# Designing a minibinder against a LigB dioxygenase subunit

A proline stands in a glycine-rich loop of our target, offering a nonpolar ring amid backbone groups that can form hydrogen bonds. The protein is the catalytic LigB subunit of an aromatic ring-opening dioxygenase from Microlunatus, and its binder is a helical chain of 76 residues.

Target sequence: MRLLNLPGAPILLPRVGGRTDPAAALRAVCLRAVDEVLDDSIRRVIVLAAGDETADWSSDLPDPIGRLTGAAGSEPSLPLPLAVGRRLVGHRSEPQAAPELILRTVAGSDRADDDADLIIGIADGSALAHPGGPAAVHPRADDFDRQLVRAWRSGDPATLAALDRQLATEVMATGGPVWQQLARSAGGSDYQTKINFADAPFGVFYLVANWT

Starting binder: MKKILEELLEKFDFDDINDDEFVKIINFLFKFSGYSPIWKKDLYDILIFYAKESGNDEDVKKISKIIKNIIEEYIK

Computed backbone of the complex, before any changes:
Amino acid sequence: MRLLNLPGAPILLPRVGGRTDPAAALRAVCLRAVDEVLDDSIRRVIVLAAGDETADWSSDLPDPIGRLTGAAGSEPSLPLPLAVGRRLVGHRSEPQAAPELILRTVAGSDRADDDADLIIGIADGSALAHPGGPAAVHPRADDFDRQLVRAWRSGDPATLAALDRQLATEVMATGGPVWQQLARSAGGSDYQTKINFADAPFGVFYLVANWT
Amino acid sequence: MKKILEELLEKFDFDDINDDEFVKIINFLFKFSGYSPIWKKDLYDILIFYAKESGNDEDVKKISKIIKNIIEEYIK
């Protein structure tokens, strides 16, 4: 089983960043990171994001922003982070070669899914980490983001499961339920880590990391 | 939420905001759109408007005024 953490930044979707597309570099890193883990051996992919409830969502649902044509959209639409994940995964797959794609929100950490070949967590670090960001800096945001990076670098699911969830809430890190689910599904403790990106270019800490 | 939004209004001059600041504000506000149905709808409408108007300095100023008004109404 392979695991990947991707940012859930809305600016990763087309046109949300406007004409300047300031997310272009981050998107390229995300797409390359998907390519590194999504090969012909991967038949079943789960995309996880935090949500109000633990639920599976149809991969055919419209994204909440993709209705730029003005056509009346049917409700419901995908939760925004799942729409981001679907788009990042879908850039590589042709329909005939595409893996089975499951889009899932998690509200708690009491589910496990051990039968996927790849699990992609859409999860961000603190939203209060950077003086140049839109919100006031929380004094412990950098500490949380360092704990997150160390947990991924360890290659040990138990270390990822042990992230300080109270601190995550205080620093508005939205990935807590996702990392708990990833850790539960990972099972083993012998992962090799690659970190493709770990920074807060827009005031939210983004992590692009895989376990193989 | 109110305190974070008040700080946002103090930190940025929404009448004279550049593209880099605008992107940071939009990206941040979307993280919190799930906390209120009112915020979610307003933010989606703003993004649809921005995408249709092909983000430039004039469009950024229009949208920034809308965002400022929404934040001020929420804080009241």
């Amino acid at each position: 089983m392979r695991l990947l953490n991707l940012p859930g930044a809305p600016i990763l979707l087309p046109r949300v960043g406007g004409r300047t597309d300031p997310a272009a570099a981050l998107r390229a890193v995300c797409l390359r990171a998907v390519d590194e883990v999504l090969d012909d051996s991967i038949r079943r992919v789960i995309v996880l994001a935090a949500g109000d409830e633990t639920a599976d969502w149809s991969s055919d649902l419209p994204d909440p922003i993709g209705r730029l044509t003005g056509a009346a959209g049917s409700e419901p639409s995908l939760p925004l982070p799942l729409a981001v994940g679907r788009r990042l995964v879908g850039h590589r797959s042709e329909p005939q070669a595409a893996p089975e794609l499951i889009l899932r929100t998690v509200a708690g950490s009491d589910r496990a899914d051990d039968d996927a070949d790849l699990i992609i967590g859409i999860a961000d670090g603190s939203a209060l980490a950077h003086p140049g960001g839109p919100a006031a800096v929380h004094p412990r945001a950098d500490d949380f983001d360092r704990q997150l990076v160390r947990a991924w670098r360890s290659g040990d699911p138990a270390t990822l499961a042990a992230l300080d969830r109270q601190l995550a809430t205080e620093v508005m890190a939205t990935g807590g339920p996702v990392w708990q689910q990833l850790a539960r599904s990972a099972g083993g403790s012998d992962y090799q880590t690659k970190i493709n990106f770990a920074d807060a270019p827009f005031g939210v800490f983004y992590l692009v990391a895989n376990w193989t | 939420m109110k305190k974070i939004l008040e700080e946002l209004l103090e930190k940025f001059d929404f009448d004279d905001i550049n593209d880099d600041e605008f992107v940071k504000i939009i990206n941040f506000l979307f993280k919190f759109s799930g906390y209120s149905p009112i915020w979610k709808k307003d933010l989606y409408d703003i993004l649809i408007f921005y995408a249709k108007e092909s983000g430039n300095d004039e469009d950024v100023k229009k949208i920034s005024k809308i965002i400022k008004n929404i934040i001020e109404e929420y804080i009241k």

Every structure and every effect on binding described here comes from computational prediction, not from measurement. Each variant is built from, and compared with, the reference: the best design so far.

## V23H + S54D

Could V23H + S54D give the binder a tighter hold on the target? No, the predicted hold stays similar. In helix 2, V23 rests against the target's I11 and P22; histidine keeps P22 but trades I11 for a hydrogen bond to the G17 backbone. In a binder loop, D54 gains a salt bridge and a backbone hydrogen bond with the target's R19. The cost of stripping water from these polar groups may offset the gains. The starting design remains the reference.

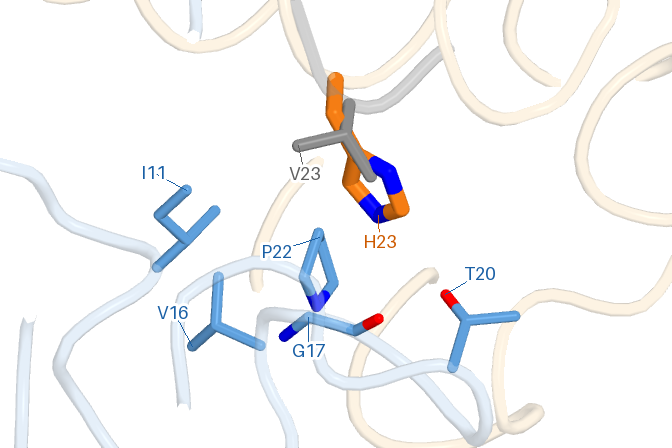
V23H near target I11, G17 and P22, with the old side chain gray, the new one orange and target residues blue. Only one of the repeated predictions is pictured each time, with dashes for its possible hydrogen bonds; the description keeps to bonds found in a majority of the models.

## S54G

Will the target be bound less tightly after S54G? No, about equally tightly in the prediction. The binder's serine only grazes the target's R15 and R19, and glycine still brushes R19, so the side chain probably contributes little. The reference is unchanged.

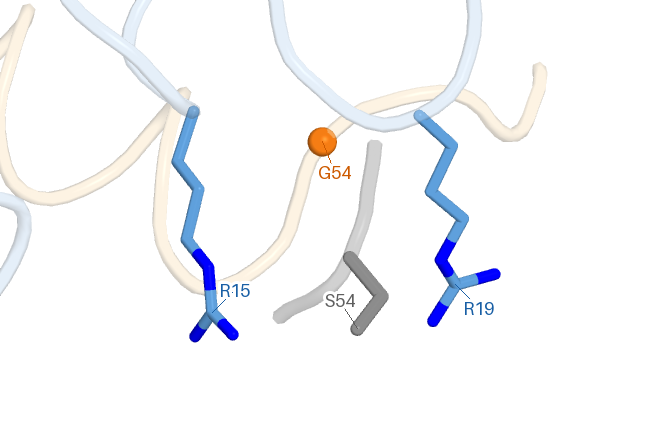
S54G beside target R15 and R19.

## V23I + F30Y

Does V23I + F30Y confer improved recognition of the target? Yes, predicted recognition improves. Both positions lie in helix 2. Isoleucine retains the target's I11 and P22 and also reaches G17 and F202. Tyrosine keeps the phenylalanine's contacts with the target's P10 and L80 and adds P81. Each slightly larger side chain seems to cover more of a mostly nonpolar surface, although we cannot divide the credit. This variant becomes the reference.

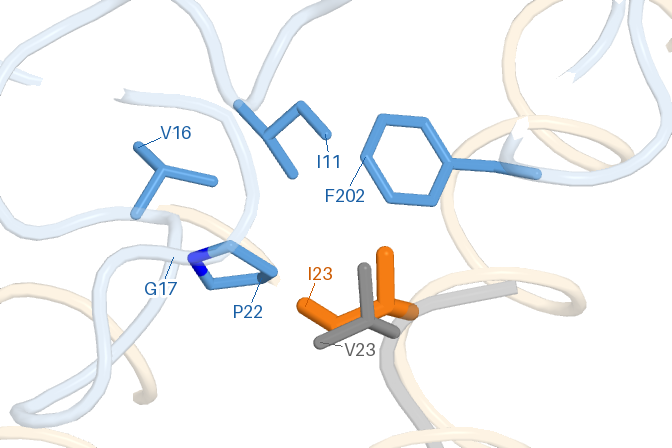
V23I among target I11, G17, P22 and F202.

## K31P + G34F

Is the K31P + G34F variant a weaker or stronger partner for the target? Stronger, the prediction suggests. In helix 2, K31 forms a salt bridge with the target's D124 and a hydrogen bond with T174; proline gives up both and touches A127. Position 34, previously without a lasting contact, now lays a phenyl ring against the target's A50 and T174. Burying that ring may outweigh the lost polar bonds, but neither mutation is tested alone. Both are carried forward.

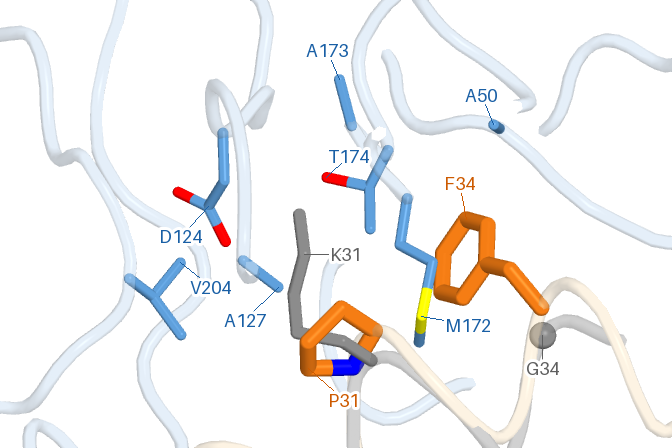
K31P + G34F with target A50, D124, A127 and T174.

## Y44F

Could Y44F tighten the binder's hold? No, the computed hold is much the same. In helix 3, Y44 touches the target's L80 and hydrogen-bonds to its backbone. Phenylalanine, lacking the hydroxyl, leans on the target's P64 instead. The hydrogen bond appears dispensable, and the reference keeps tyrosine.

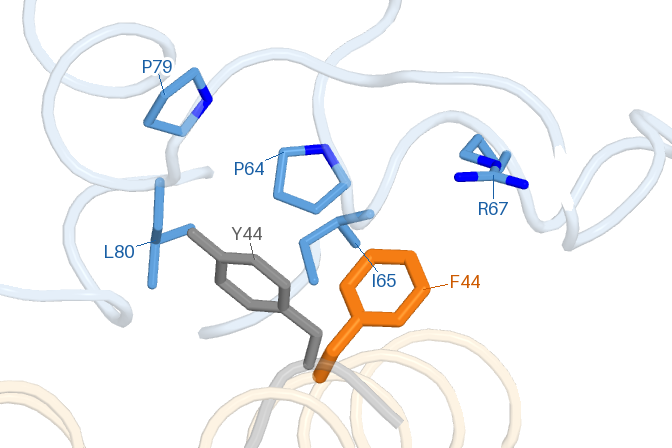
Y44F near target P64 and L80.

## K40H

Will the target be bound less tightly after K40H? Yes, less tightly, according to the model. K40, in helix 3, forms a salt bridge with the target's D52. Histidine is shorter and mostly uncharged at neutral pH, and it finds no lasting partner. The binder's I23 also slips off the target's I11. Losing the charge pair is the likely cause, and lysine stays.

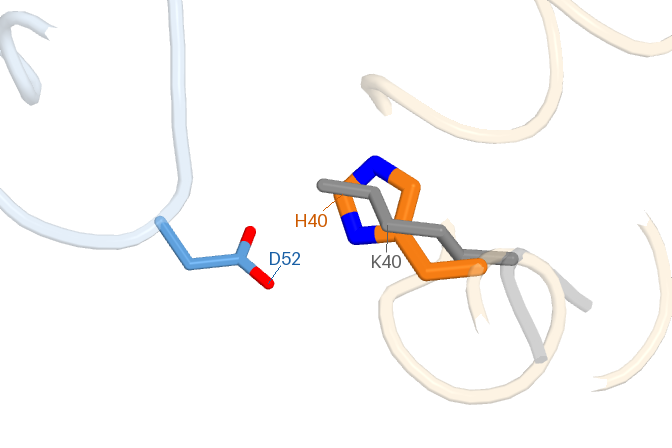
K40H opposite target D52.

## Y44E

Does Y44E improve recognition of the target? No; predicted recognition is essentially unaffected. Glutamate gives up the tyrosine's contacts with the target's L80 and settles against P64, as phenylalanine does. With both an aromatic and an acidic replacement tolerated, this helix 3 position seems permissive. We keep the same reference.

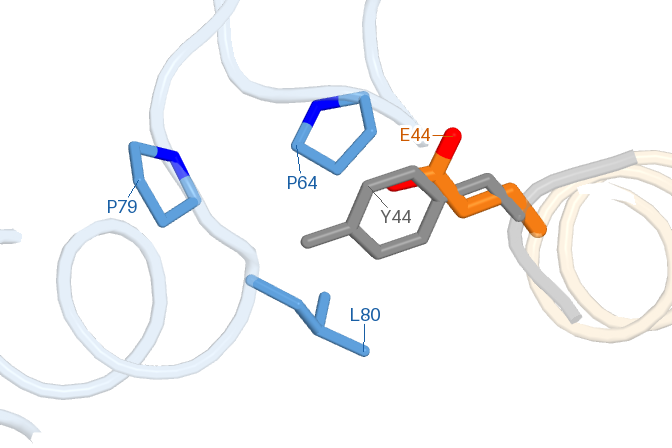
Y44E near target P64 and L80.

## L8F + F32D

Is the L8F + F32D variant a weaker or stronger partner? Much weaker, by prediction. In the reference, L8 of helix 1 touches the target's loop proline, P134, and F32 of helix 2 touches the target's M172. The variant cannot be placed reliably on the target, so there are no new contacts to read. Aspartate may suit the nonpolar methionine poorly, or phenylalanine may crowd the loop. Neither mutation is kept.

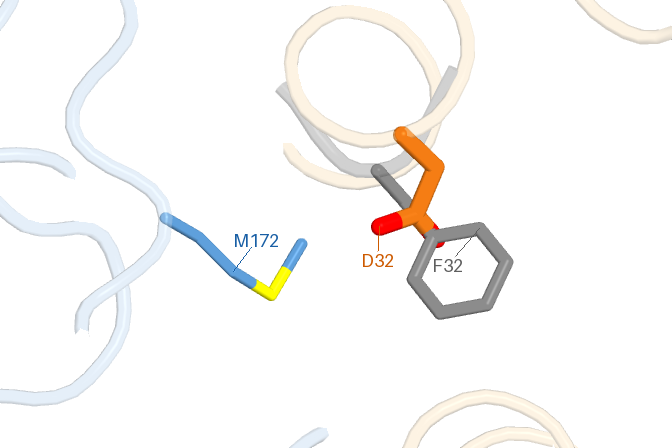
F32D beside target M172.

## F28I

Could F28I give the binder a firmer grip? No, the modelled grip is looser. From helix 2, F28 spreads across the target's A127, L128, P134, A135 and M172. Isoleucine retains only A127 and P134, and the binder's Y30 loses the target's P81. A branched side chain is just as nonpolar, but apparently cannot fill the space of a broad ring, despite new contacts elsewhere. F28 stays.

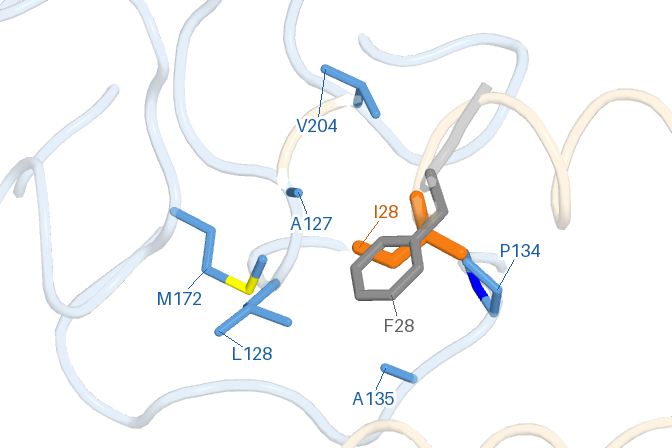
F28I among target A127, L128, P134, A135 and M172.

## K40Q + D57L

Will the target be held less tightly after K40Q + D57L? Yes, the prediction is for weaker binding. Neutral glutamine loses the salt bridge to the target's D52, while position 57, in helix 4, has no persistent target contact before or after. D57L could act indirectly, but the parallel with K40H points to the missing positive charge. The reference stands.

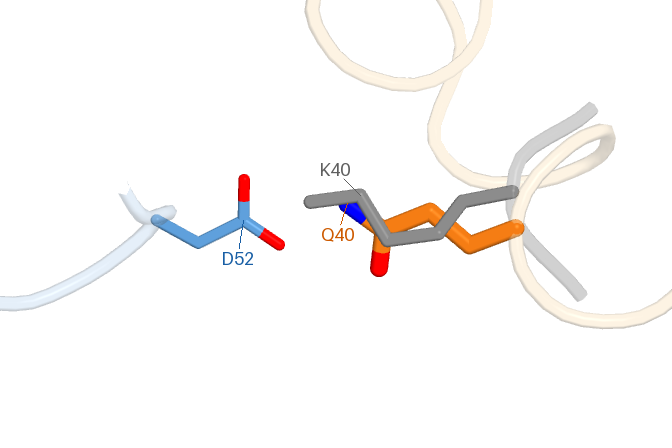
K40Q opposite target D52.

## K11L + Y30H

Does K11L + Y30H confer better recognition? No, computed recognition worsens. K11, in helix 1, hydrogen-bonds to the backbone of the target's G133; leucine can only lie against G133 and P134. At binder position 30, the smaller, more polar histidine keeps the target's P10 and L80 but loses P81. Either loss could be responsible, and both mutations are dropped.

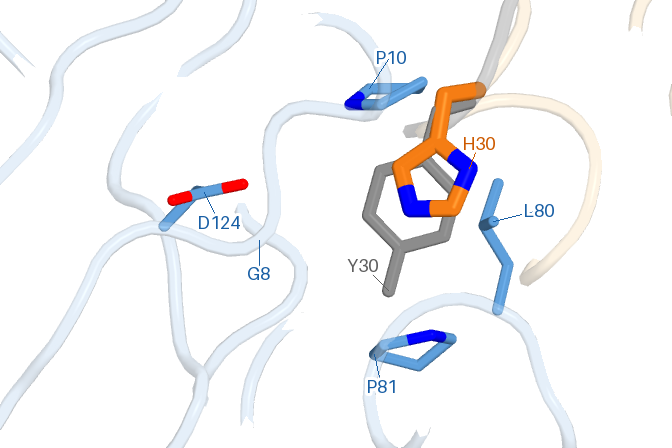
Y30H near target P10, L80 and P81.

## L8M

Is the L8M variant a weaker or stronger partner for the target? Stronger, as modelled. Leucine and methionine both touch the target's P134, so the direct contact does not explain the gain. Nearby, the binder's E7 acquires a hydrogen bond to the target's A136 backbone, and farther away its Y35 and Y50 reach the target's A173 and G17. Flexible methionine may let helix 1 settle more comfortably against the loop. L8M joins the reference.

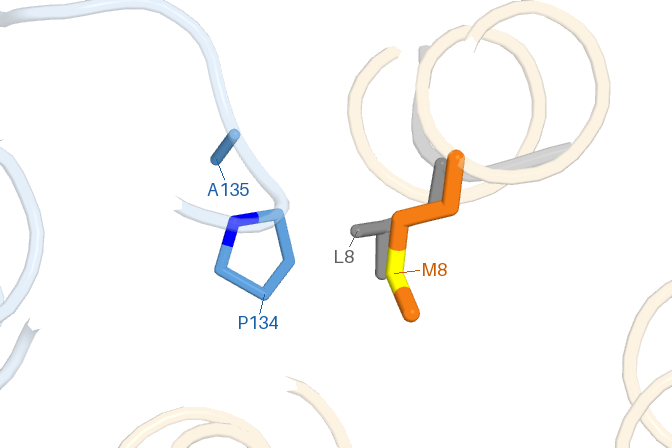
L8M beside target P134 and A135.

## E7Q + N27A

Could E7Q + N27A give the binder a tighter hold? Yes, a tighter hold is predicted. In helix 1, glutamine preserves the hydrogen bond to the target's A136 backbone while removing a charge. In helix 2, N27 touches the target's I11 and hydrogen-bonds to Y206, whereas alanine merely skims F202, V204 and Y206. The binder's Y50 gains a hydrogen bond to the target's G17 backbone. Perhaps a small, helix-favoring residue seats better among these nonpolar side chains, though the mutations' effects cannot be separated. This is the new reference.

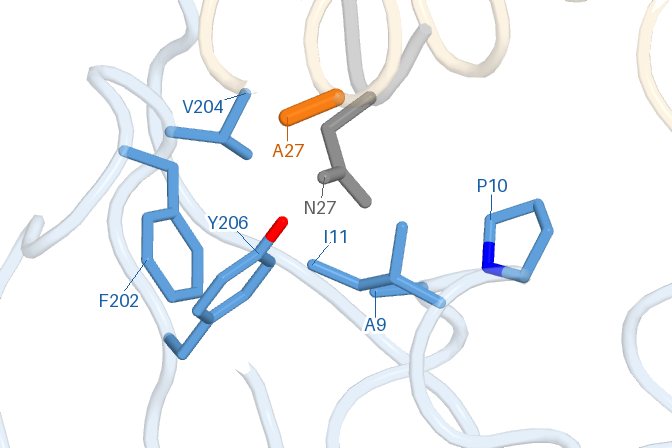
N27A near target I11, F202, V204 and Y206.

## A27L + Y30F

Will the target be bound less tightly after A27L + Y30F? Yes, less tightly in the model. In helix 2, leucine reaches well beyond alanine to the target's A9, P10, I11 and F202, and phenylalanine retains the tyrosine's contacts with P10, L80 and P81. Elsewhere, the binder's I4 leaves the target's A135, and Y50 loses its hydrogen bond to G17. Leucine may nudge the binder out of position, or the tyrosine hydroxyl may matter. The reference keeps A27 and Y30.

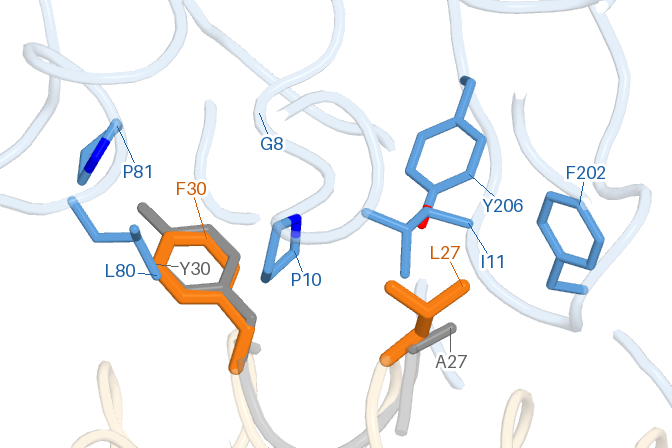
A27L + Y30F with target P10, I11, L80, P81 and F202.

## K11A + F12M

Does K11A + F12M improve recognition of the target? No, predicted recognition worsens sharply. The binder's K11 now hydrogen-bonds to the backbones of the target's P131 and G133, and alanine loses touch with the target. In the loop after helix 1, methionine still meets the target's P134, as F12 does. The binder's Q7 also loses its bond to the target's A136. Removing lysine plausibly unmoors helix 1, though F12M may contribute. Neither is kept.

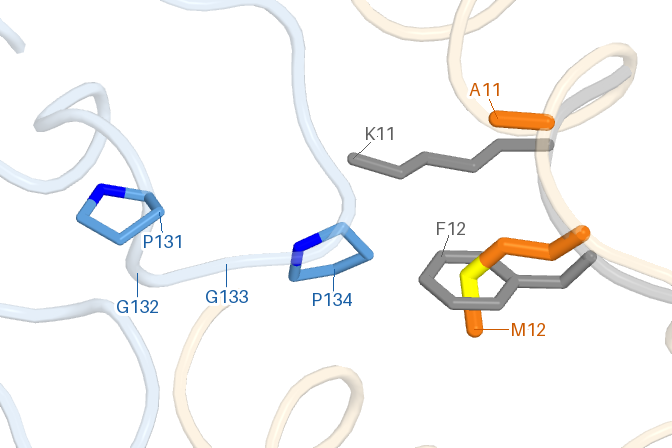
K11A + F12M along target P131, G132, G133 and P134.

## The final design and what the target wants

The best design carries E7Q + L8M + V23I + N27A + F30Y + K31P + G34F. Its predicted binding is far better than that of the starting design, and its interface is modelled with confidence.

Final binder: MKKILEQMLEKFDFDDINDDEFIKIIAFLYPFSFYSPIWKKDLYDILIFYAKESGNDEDVKKISKIIKNIIEEYIK

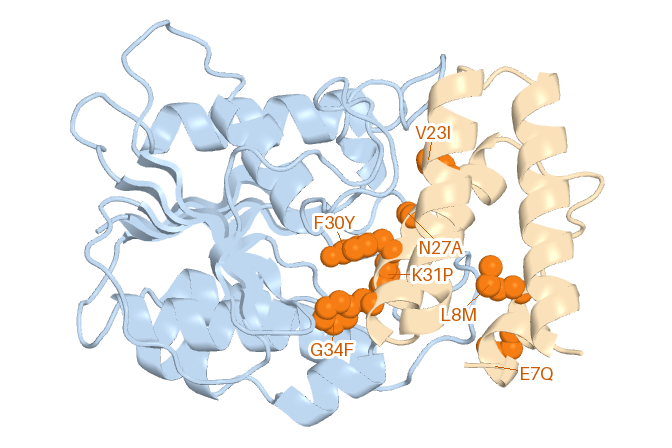
The final complex, with the target pale blue, the binder pale orange and side chains that differ from the start shown as orange spheres.

Around the target's P134, the predictions favor nonpolar cover from binder M8, F12 and especially the broad ring of F28, with K11 and Q7 hydrogen-bonding to the loop backbone. Along helix 2, they favor isoleucine at 23, a small residue at 27, tyrosine at 30 against the target's P10, L80 and P81, and P31 together with F34. Aromatic F32 and Y35 cover the target's M172. In helix 3, they favor a long, positive side chain at 40 facing the target's D52. Binder positions 44 and 54 appear tolerant.

The predictions argue against removing the charge at 40 or replacing the ring at 28 with isoleucine. On the less certain evidence of paired mutations, they also discourage losing K11, enlarging A27, replacing Y30, and combining a bulky ring at 8 with an acid at 32.